Substitutions in a nanobody against a bacterial nucleotidyltransferase domain-containing protein

The starting design was a 118-residue nanobody modelled against a bacterial nucleotidyltransferase domain-containing protein. Every structure and every verdict on binding here was computed, and none was measured.

Target sequence: MVKASEASSPQAPHGEPDAARETGHPHPNRAAPQRLDPAVLEEIVRRVVEVAQPDRIILFGSAARGESGPDSDIDLLVIKSGVEHRRRLAEEIYLELSGIEVPVDVVVATPEDVERFGSRIGSVIRPALREGEEIYVA

Starting design: EVQLVESGGGLVQPGRSLTLSCAASGFIAIINSMGWYRQAPGKQRELVAAINRYGTKYADSVKGRFTISRDNAKNSIYLQMNSLRPEDTALYYCAAAWSISLAEADYWGQGTQVTVSS

Folding the sequences together gives this model.
Amino acid sequence: MVKASEASSPQAPHGEPDAARETGHPHPNRAAPQRLDPAVLEEIVRRVVEVAQPDRIILFGSAARGESGPDSDIDLLVIKSGVEHRRRLAEEIYLELSGIEVPVDVVVATPEDVERFGSRIGSVIRPALREGEEIYVA
Amino acid sequence: EVQLVESGGGLVQPGRSLTLSCAASGFIAIINSMGWYRQAPGKQRELVAAINRYGTKYADSVKGRFTISRDNAKNSIYLQMNSLRPEDTALYYCAAAWSISLAEADYWGQGTQVTVSS
Repeated sequence: MVKASEASSPQAPHGEPDAARETGHPHPNRAAPQRLDPAVLEEIVRRVVEVAQPDRIILFGSAARGESGPDSDIDLLVIKSGVEHRRRLAEEIYLELSGIEVPVDVVVATPEDVERFGSRIGSVIRPALREGEEIYVA
Repeated sequence: EVQLVESGGGLVQPGRSLTLSCAASGFIAIINSMGWYRQAPGKQRELVAAINRYGTKYADSVKGRFTISRDNAKNSIYLQMNSLRPEDTALYYCAAAWSISLAEADYWGQGTQVTVSS
């Protein structure tokens, strides 16, 4: 594992971003890409962990790239060992996320799925692994 | 809510050492990187040191003198500051992020003052 994955850019914002800044501004044109609100992400991860007890959660898609628009979904790959019914666990996660103000799109996978489909062009797992950010590890 | 609390700042003579501590509390599972920023009067805040599960990174001005470390059992990070110089005088902030990169920190402590004066 290489240490080059660390970023040391001094551009990090130092003040607390106002949550109203993200949610209250209409975006009649396509807005500049924005970093996901940490409070929203924290709540999503808390709920997923509570219902699924996953091994890992990977954030991917536009949110992981800092390219979210006002209508962008949050894309999660939820990796859990021993899942017999992936769709059923996904449905349980969706139910637990009820009331979150941002659409959340959930893919459930086992470690075997990751190994089998992680390099396959056309699978959703491949872009999640290549472009995503691992935001939770058990 | 993630909270970060720093301690260990103070007034020291040049050449001496200090250790800063930062304890994280709340939903710490969302924290994937932590570290230290500092801001001297009239200057921009700058990254001093960062740590994540892959390793550590340091500002050039502190390499070889400062060491960041982590105690997962206490959800804490530390900054060992050796051979302190007057230019290390600053308000030191603990920072954390949901990303493995601390370039855009999501959580901040209130800061602890380090003053290096002869």

Residues are numbered sequentially along each chain, not by an antibody scheme. The nanobody sat across a target helix, the loop before it and nearby strands. From CDR1, F27 and I30 lay against target E42 and V45 on the helix, with F27 also reaching target R46. Binder A29 rested on target Y136, while binder N32 and the CDR2 residue R53 hydrogen-bonded to the target's strand backbone at I135 and E134, respectively.

From CDR3, W98 nestled among target R35, L41, L59, E133 and I135, and binder S99 and I100 hydrogen-bonded to target E133. Binder E104 and D106 both formed salt bridges with target R35, and binder Y107 met target P38 and E42.

1. Under N32K+W98Y, the predicted interface became far weaker than that of the starting design. Binder N32 had touched target I135 and hydrogen-bonded to its backbone, while binder W98 had filled a largely hydrophobic patch beside it. The mutant could not be placed reliably, so its new contacts were unknown. Lysine is longer than asparagine and charged, and tyrosine offers less ring surface than tryptophan, so either substitution could have been responsible. Neither was kept.

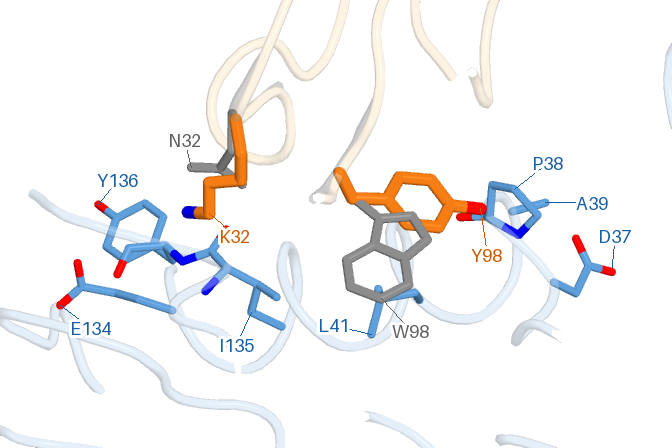
N32K+W98Y overlaid on the earlier pose near target L41, E134 and I135, with old side chains in gray, new ones in orange and target residues in blue. Dashes in these pictures mark polar contacts in a single prediction; the text follows the consensus of the predictions, so the two can differ.

2. The next mutant carried A103E in CDR3, and it was predicted to bind far more weakly than the starting design. Binder A103 had only grazed target S9 and Q11, and with glutamate there the model found no convincing arrangement. A larger, charged side chain may have disturbed the loop, but such faint contacts did not explain the loss.

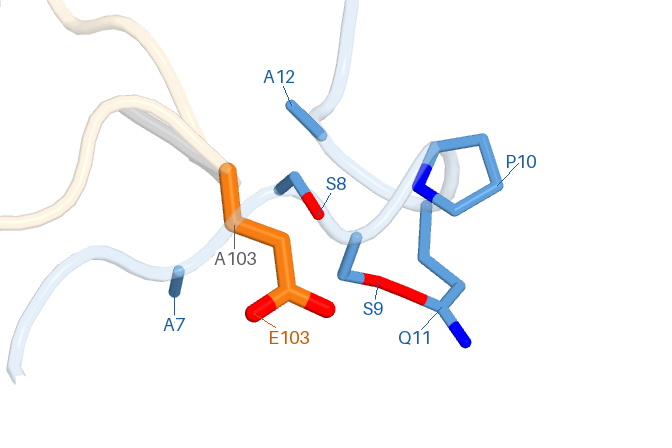
A103E overlaid on the earlier pose, beside the target stretch from A7 to A12.

3. The binder was altered by A105P, and its modelled grip on the target loosened greatly. This CDR3 alanine had made no lasting contact with the target, yet the mutant had no dependable pose. Proline restricts backbone angles and removes an amide hydrogen, so it may have reshaped the loop between binder E104 and D106, both partners of target R35.

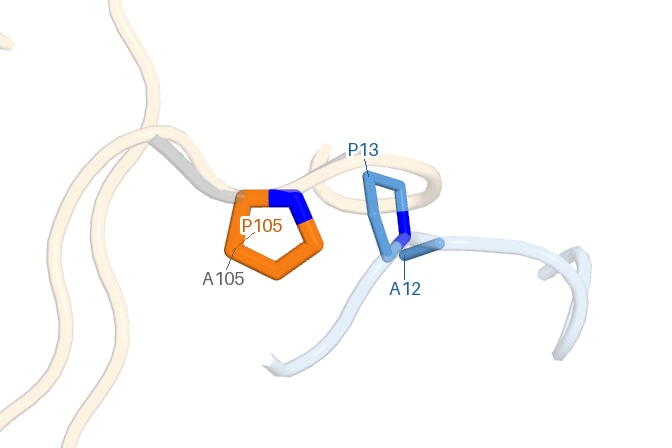
A105P overlaid on the earlier pose, with target A12 and P13.

4. With D106G applied, predicted binding was sharply reduced. In CDR3, binder D106 had paired its negative charge with target R35 and leaned against both that arginine and target P38. Glycine has no side chain for either job and also makes a loop more flexible, which could explain why no clear binding arrangement emerged. The starting design remained the best design so far.

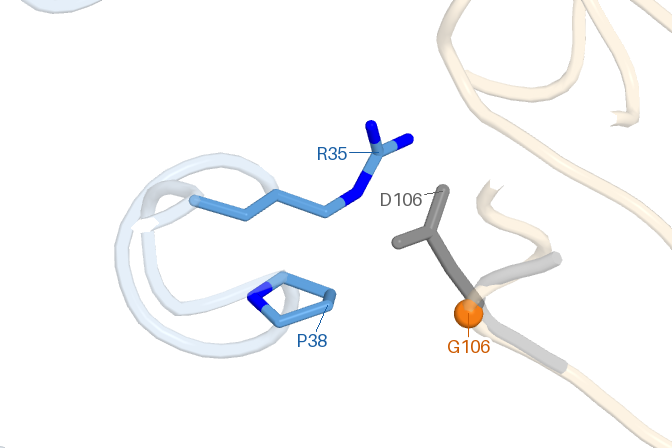
D106G overlaid on the earlier pose, next to target R35 and P38.

5. The W98Y mutant, modelled with the target, appeared to be a weaker binder than the starting design. The pose shifted, and the tyrosine kept contact with target R35 and L41 but lost target L59, E133 and I135. Its single ring apparently could not span the patch that tryptophan's fused rings had covered. The setback was milder than in mutant 1, suggesting that N32K had done additional harm there.

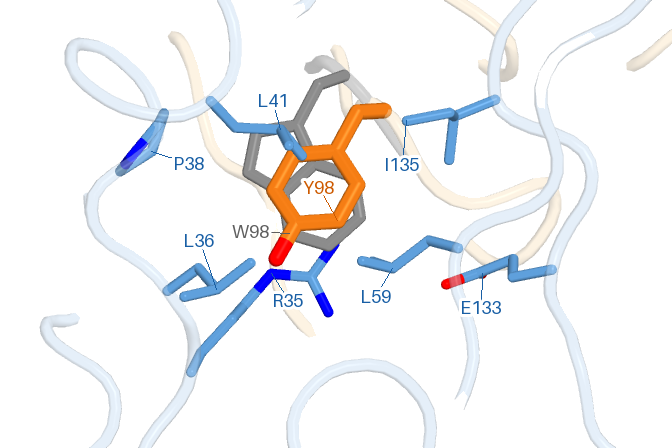
W98Y among target R35, L41, L59, E133 and I135.

6. Under E104V, the computed interface became stronger. Binder E104 in CDR3 had engaged target R35 through packing, a salt bridge and a hydrogen bond from its own backbone. In a shifted pose, valine retained only the packing, so the contacts alone did not explain the gain. Exposed salt bridges often contribute little, and with binder D106 already paired to that arginine, a second acid may have been dispensable. The E104V mutant became the best design so far.

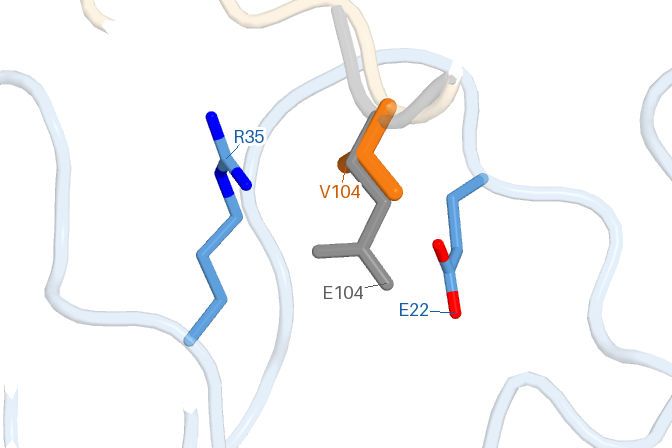
E104V with target E22 and R35, the old binder overlaid on the new pose.

7. D106S was evaluated next, and this mutant was expected to bind far more weakly than the best design so far. Binder D106 had still formed its salt bridge with target R35 and touched target P38, whereas the serine version could not be positioned with confidence. Serine can hydrogen-bond but carries no charge. Taken with D106G, this suggested that the carboxylate itself mattered.

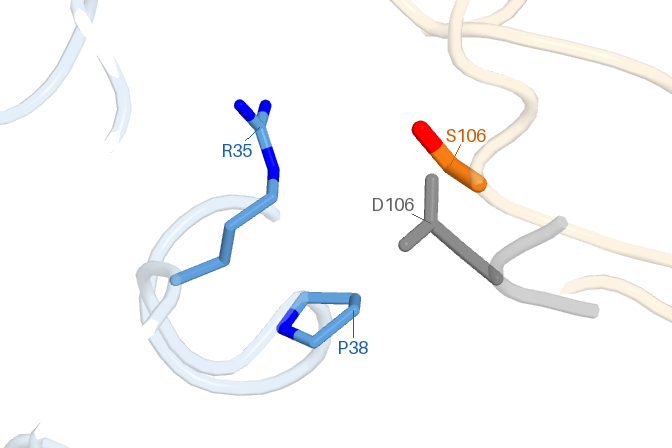
D106S beside target R35 and P38.

8. The binder was changed by I100R in CDR3, and its predicted hold became much looser. Binder I100 had hydrogen-bonded to target E133 through its backbone, which arginine could in principle also do, while adding a complementary charge. No trustworthy pose emerged, however, and the old contact did not account for the result.

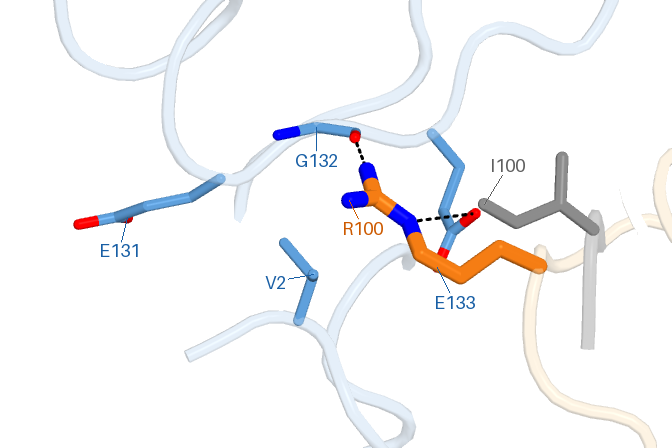
I100R near target E131, G132 and E133.

9. With Y107W applied, binding was predicted to be enhanced. At the end of CDR3, binder Y107 had rested on target P38 and hydrogen-bonded to target E42. Tryptophan kept the proline contact and gave up the hydrogen bond, but the pose shifted and the backbone of binder V2 bonded to target E42 instead. Aromatic rings stack well on proline, so the broader ring may have helped, as may the new backbone bond. The best design so far now carried E104V+Y107W.

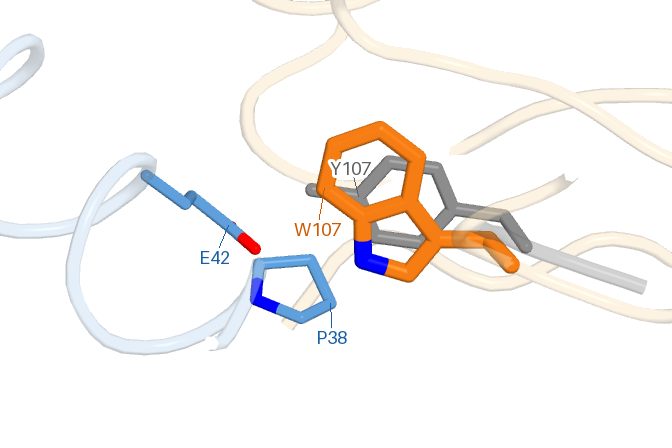
Y107W beside target P38 and E42.

10. The R53T+S99A mutant, modelled in the complex, looked like a far weaker binder. Binder R53 had held target E134 by a salt bridge and a hydrogen bond to its backbone, and binder S99 had hydrogen-bonded to target E133. Threonine lacks arginine's reach and charge, and alanine lacks serine's hydroxyl. Both links to the strand were probably compromised, but no reliable pose was found and the two effects could not be separated.

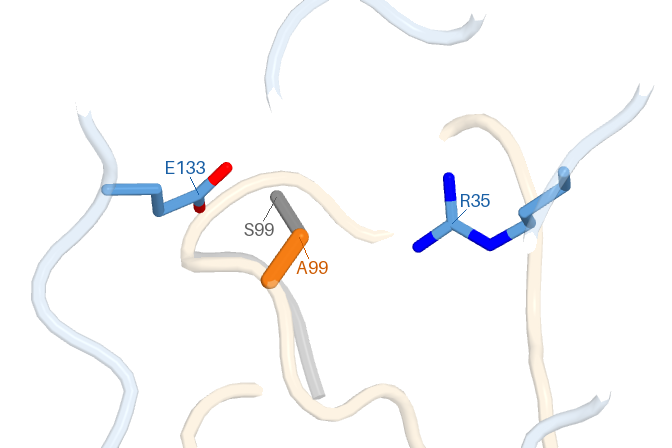
S99A overlaid on the earlier pose, with target R35 and E133.

11. Under I30Y+W98V, the modelled interface became far weaker, with no credible placement of the nanobody. Binder I30 had fitted against target E42 and V45, and binder W98 against target R35, L41, L59 and I135. Tyrosine may have crowded the helix, while valine probably left much of the hydrophobic patch uncovered. That second idea agreed with mutant 5, although neither substitution was tested alone.

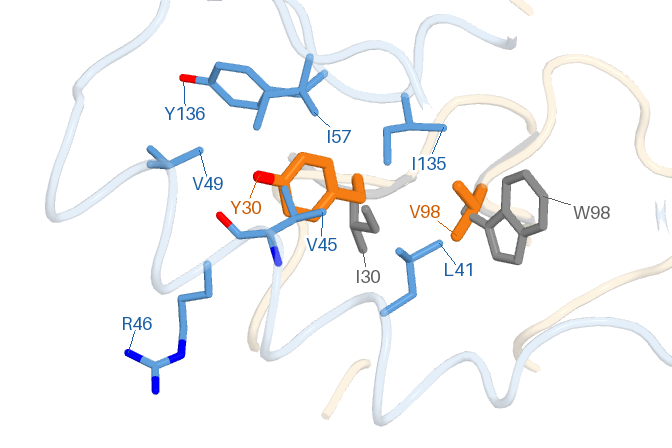
I30Y+W98V overlaid on the earlier pose, among target L41, V45, R46, V49 and I135.

12. I100R was evaluated again, now alongside binder W107, and the mutant was predicted to bind more weakly than the best design so far. This time it settled into a shifted pose, where arginine kept the backbone hydrogen bond to target E133 and added a salt bridge. Binder S99 lost its hydrogen bond to target E133, instead packing against it and bonding to target R35, and binder W108 met target P13. Binder R53 also lost its bond to the backbone of target E134. The new contacts apparently did not repay the disruption along the strand.

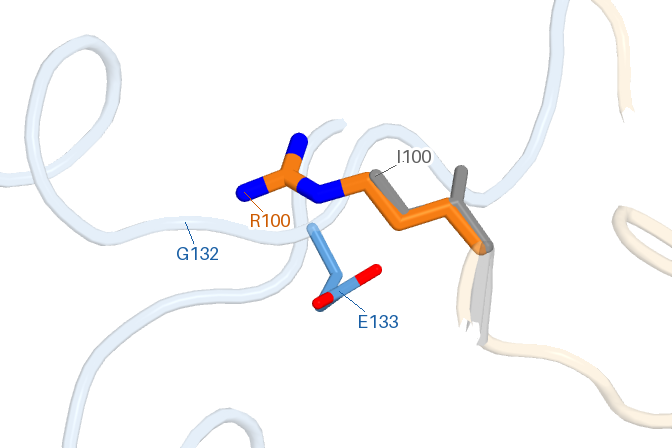
I100R with target G132 and E133, the old binder overlaid on the new pose.

13. The binder was altered by N32Q+W107Y, and its computed grip slackened greatly, leaving no well-defined pose. Binder W107 had lain on target P38, and binder N32 had hydrogen-bonded to the backbone of target I135. Restoring tyrosine made this simply mutant 6 plus N32Q, and since mutant 6 had docked, the lost pose pointed to glutamine. Its extra methylene may have carried the amide past the position needed for that bond.

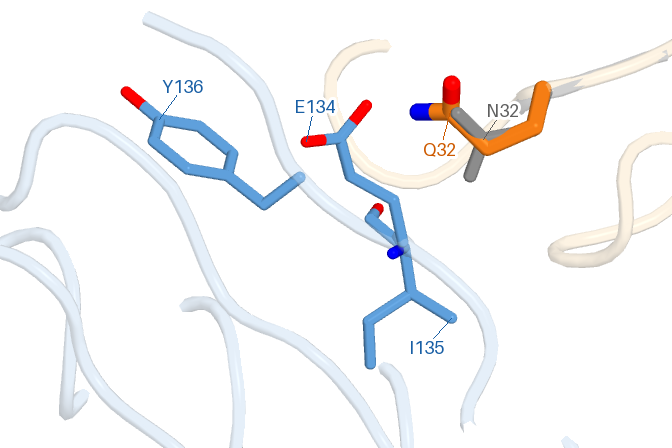
N32Q overlaid on the earlier pose, along target E134, I135 and Y136.

14. With A97L applied, expected binding fell steeply. Binder A97, at the base of CDR3, had only brushed target R35, and the leucine mutant could not be docked convincingly. That slight contact explained little. One possibility was that the added bulk displaced the neighbouring binder W98 or changed how the loop folded.

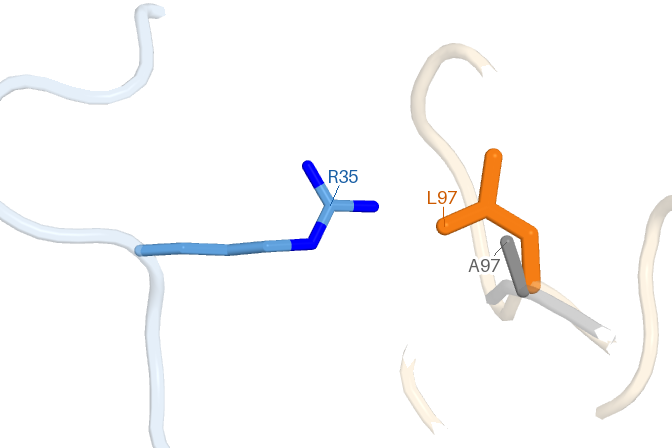
A97L overlaid on the earlier pose, near target R35.

15. The R53N mutant came out of modelling as a much weaker binder, with no settled position on the target. In CDR2, arginine had reached both the backbone and the carboxylate of target E134. Asparagine can donate hydrogen bonds, but it is short and neutral and probably could not do both jobs. Replacing this arginine was thus enough for a large predicted loss, consistent with mutant 10.

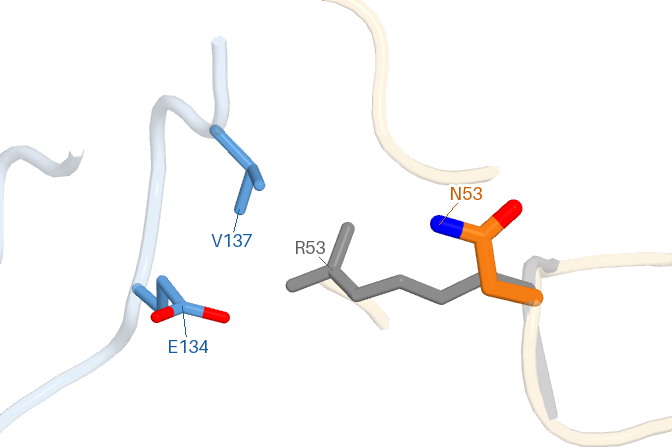
R53N overlaid on the earlier pose, with target E134 and V137.

16. Under D106W, the predicted interface became much weaker. Binder D106 had packed against target R35 and P38 and formed a salt bridge with the arginine, while the mutant gave no pose reliable enough to read. Tryptophan can stack on either kind of residue, but it is bulky and uncharged. Glycine, serine and tryptophan differ widely in size, so the missing negative charge was the simplest shared explanation.

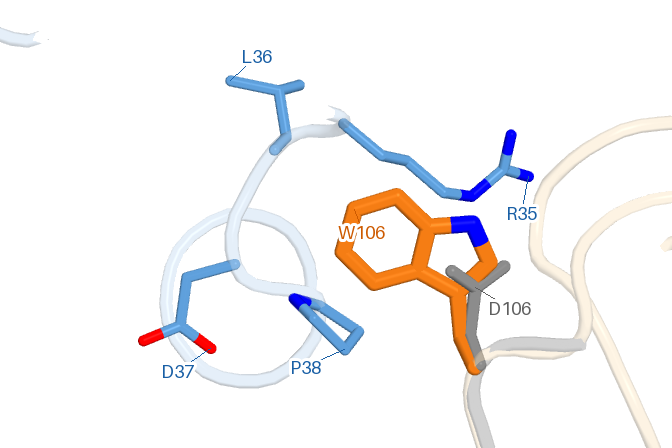
D106W overlaid on the earlier pose, beside target R35, L36, D37 and P38.

17. A29P+K57N was evaluated, and this mutant was predicted to bind more strongly than the best design so far. In CDR1, proline rested on target Y136 as alanine had, while binder position 57 in CDR2 made no consistent contact before or after. The pose shifted, and binder F27 gained a contact with target V49. Proline may have steadied CDR1 in a favorable shape, but its effect could not be separated from that of K57N. Both substitutions were kept.

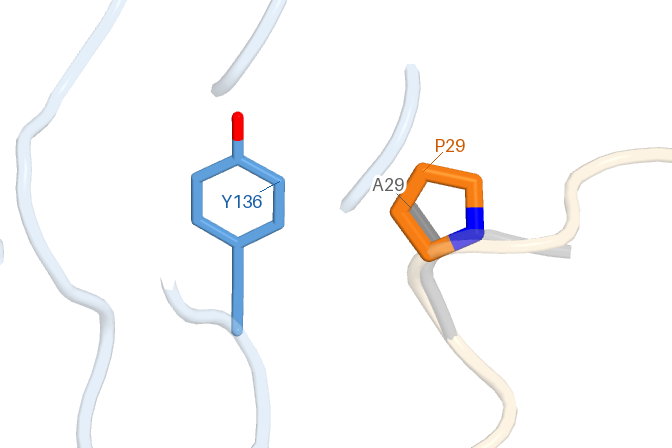
A29P beside target Y136.

The best design overall carried A29P+K57N+E104V+Y107W. It was predicted to bind far better than the starting design, with a confidently modelled interface.

Final design: EVQLVESGGGLVQPGRSLTLSCAASGFIPIINSMGWYRQAPGKQRELVAAINRYGTNYADSVKGRFTISRDNAKNSIYLQMNSLRPEDTALYYCAAAWSISLAVADWWGQGTQVTVSS

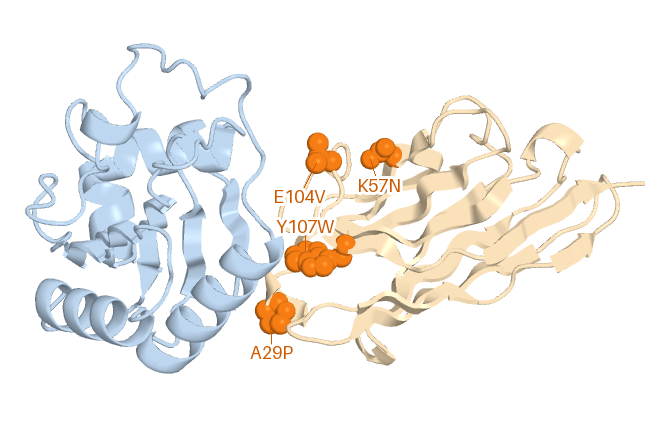
The whole final complex, with the target in pale blue, the binder in pale orange and the side chains from A29P+K57N+E104V+Y107W as orange spheres.

The predictions favored a binder that covered the target's nonpolar surfaces with broad or hydrophobic side chains. Tryptophan at binder position 98 spanned target L41, L59 and I135, and another at 107 lay on target P38. Binder F27 and I30 covered the helix around target V45, and a compact residue at binder position 29 met target Y136, though these CDR1 positions were never varied alone.

Around that core, the predictions favored precisely placed polar groups: binder N32 for the backbone of target I135, binder R53 for target E134, and binder S99 and the backbone of I100 for target E133. Target R35 was best served by aspartate at binder position 106, with valine preferred to a second acid at 104. In the binder, the predictions argued against shrinking W98, lengthening N32, removing the charge at 53 or 106, or placing arginine at 100. They also disfavored leucine at 97, glutamate at 103 and proline at 105, where the CDR3 alanines made little or no target contact but may have allowed the loop to hold its shape.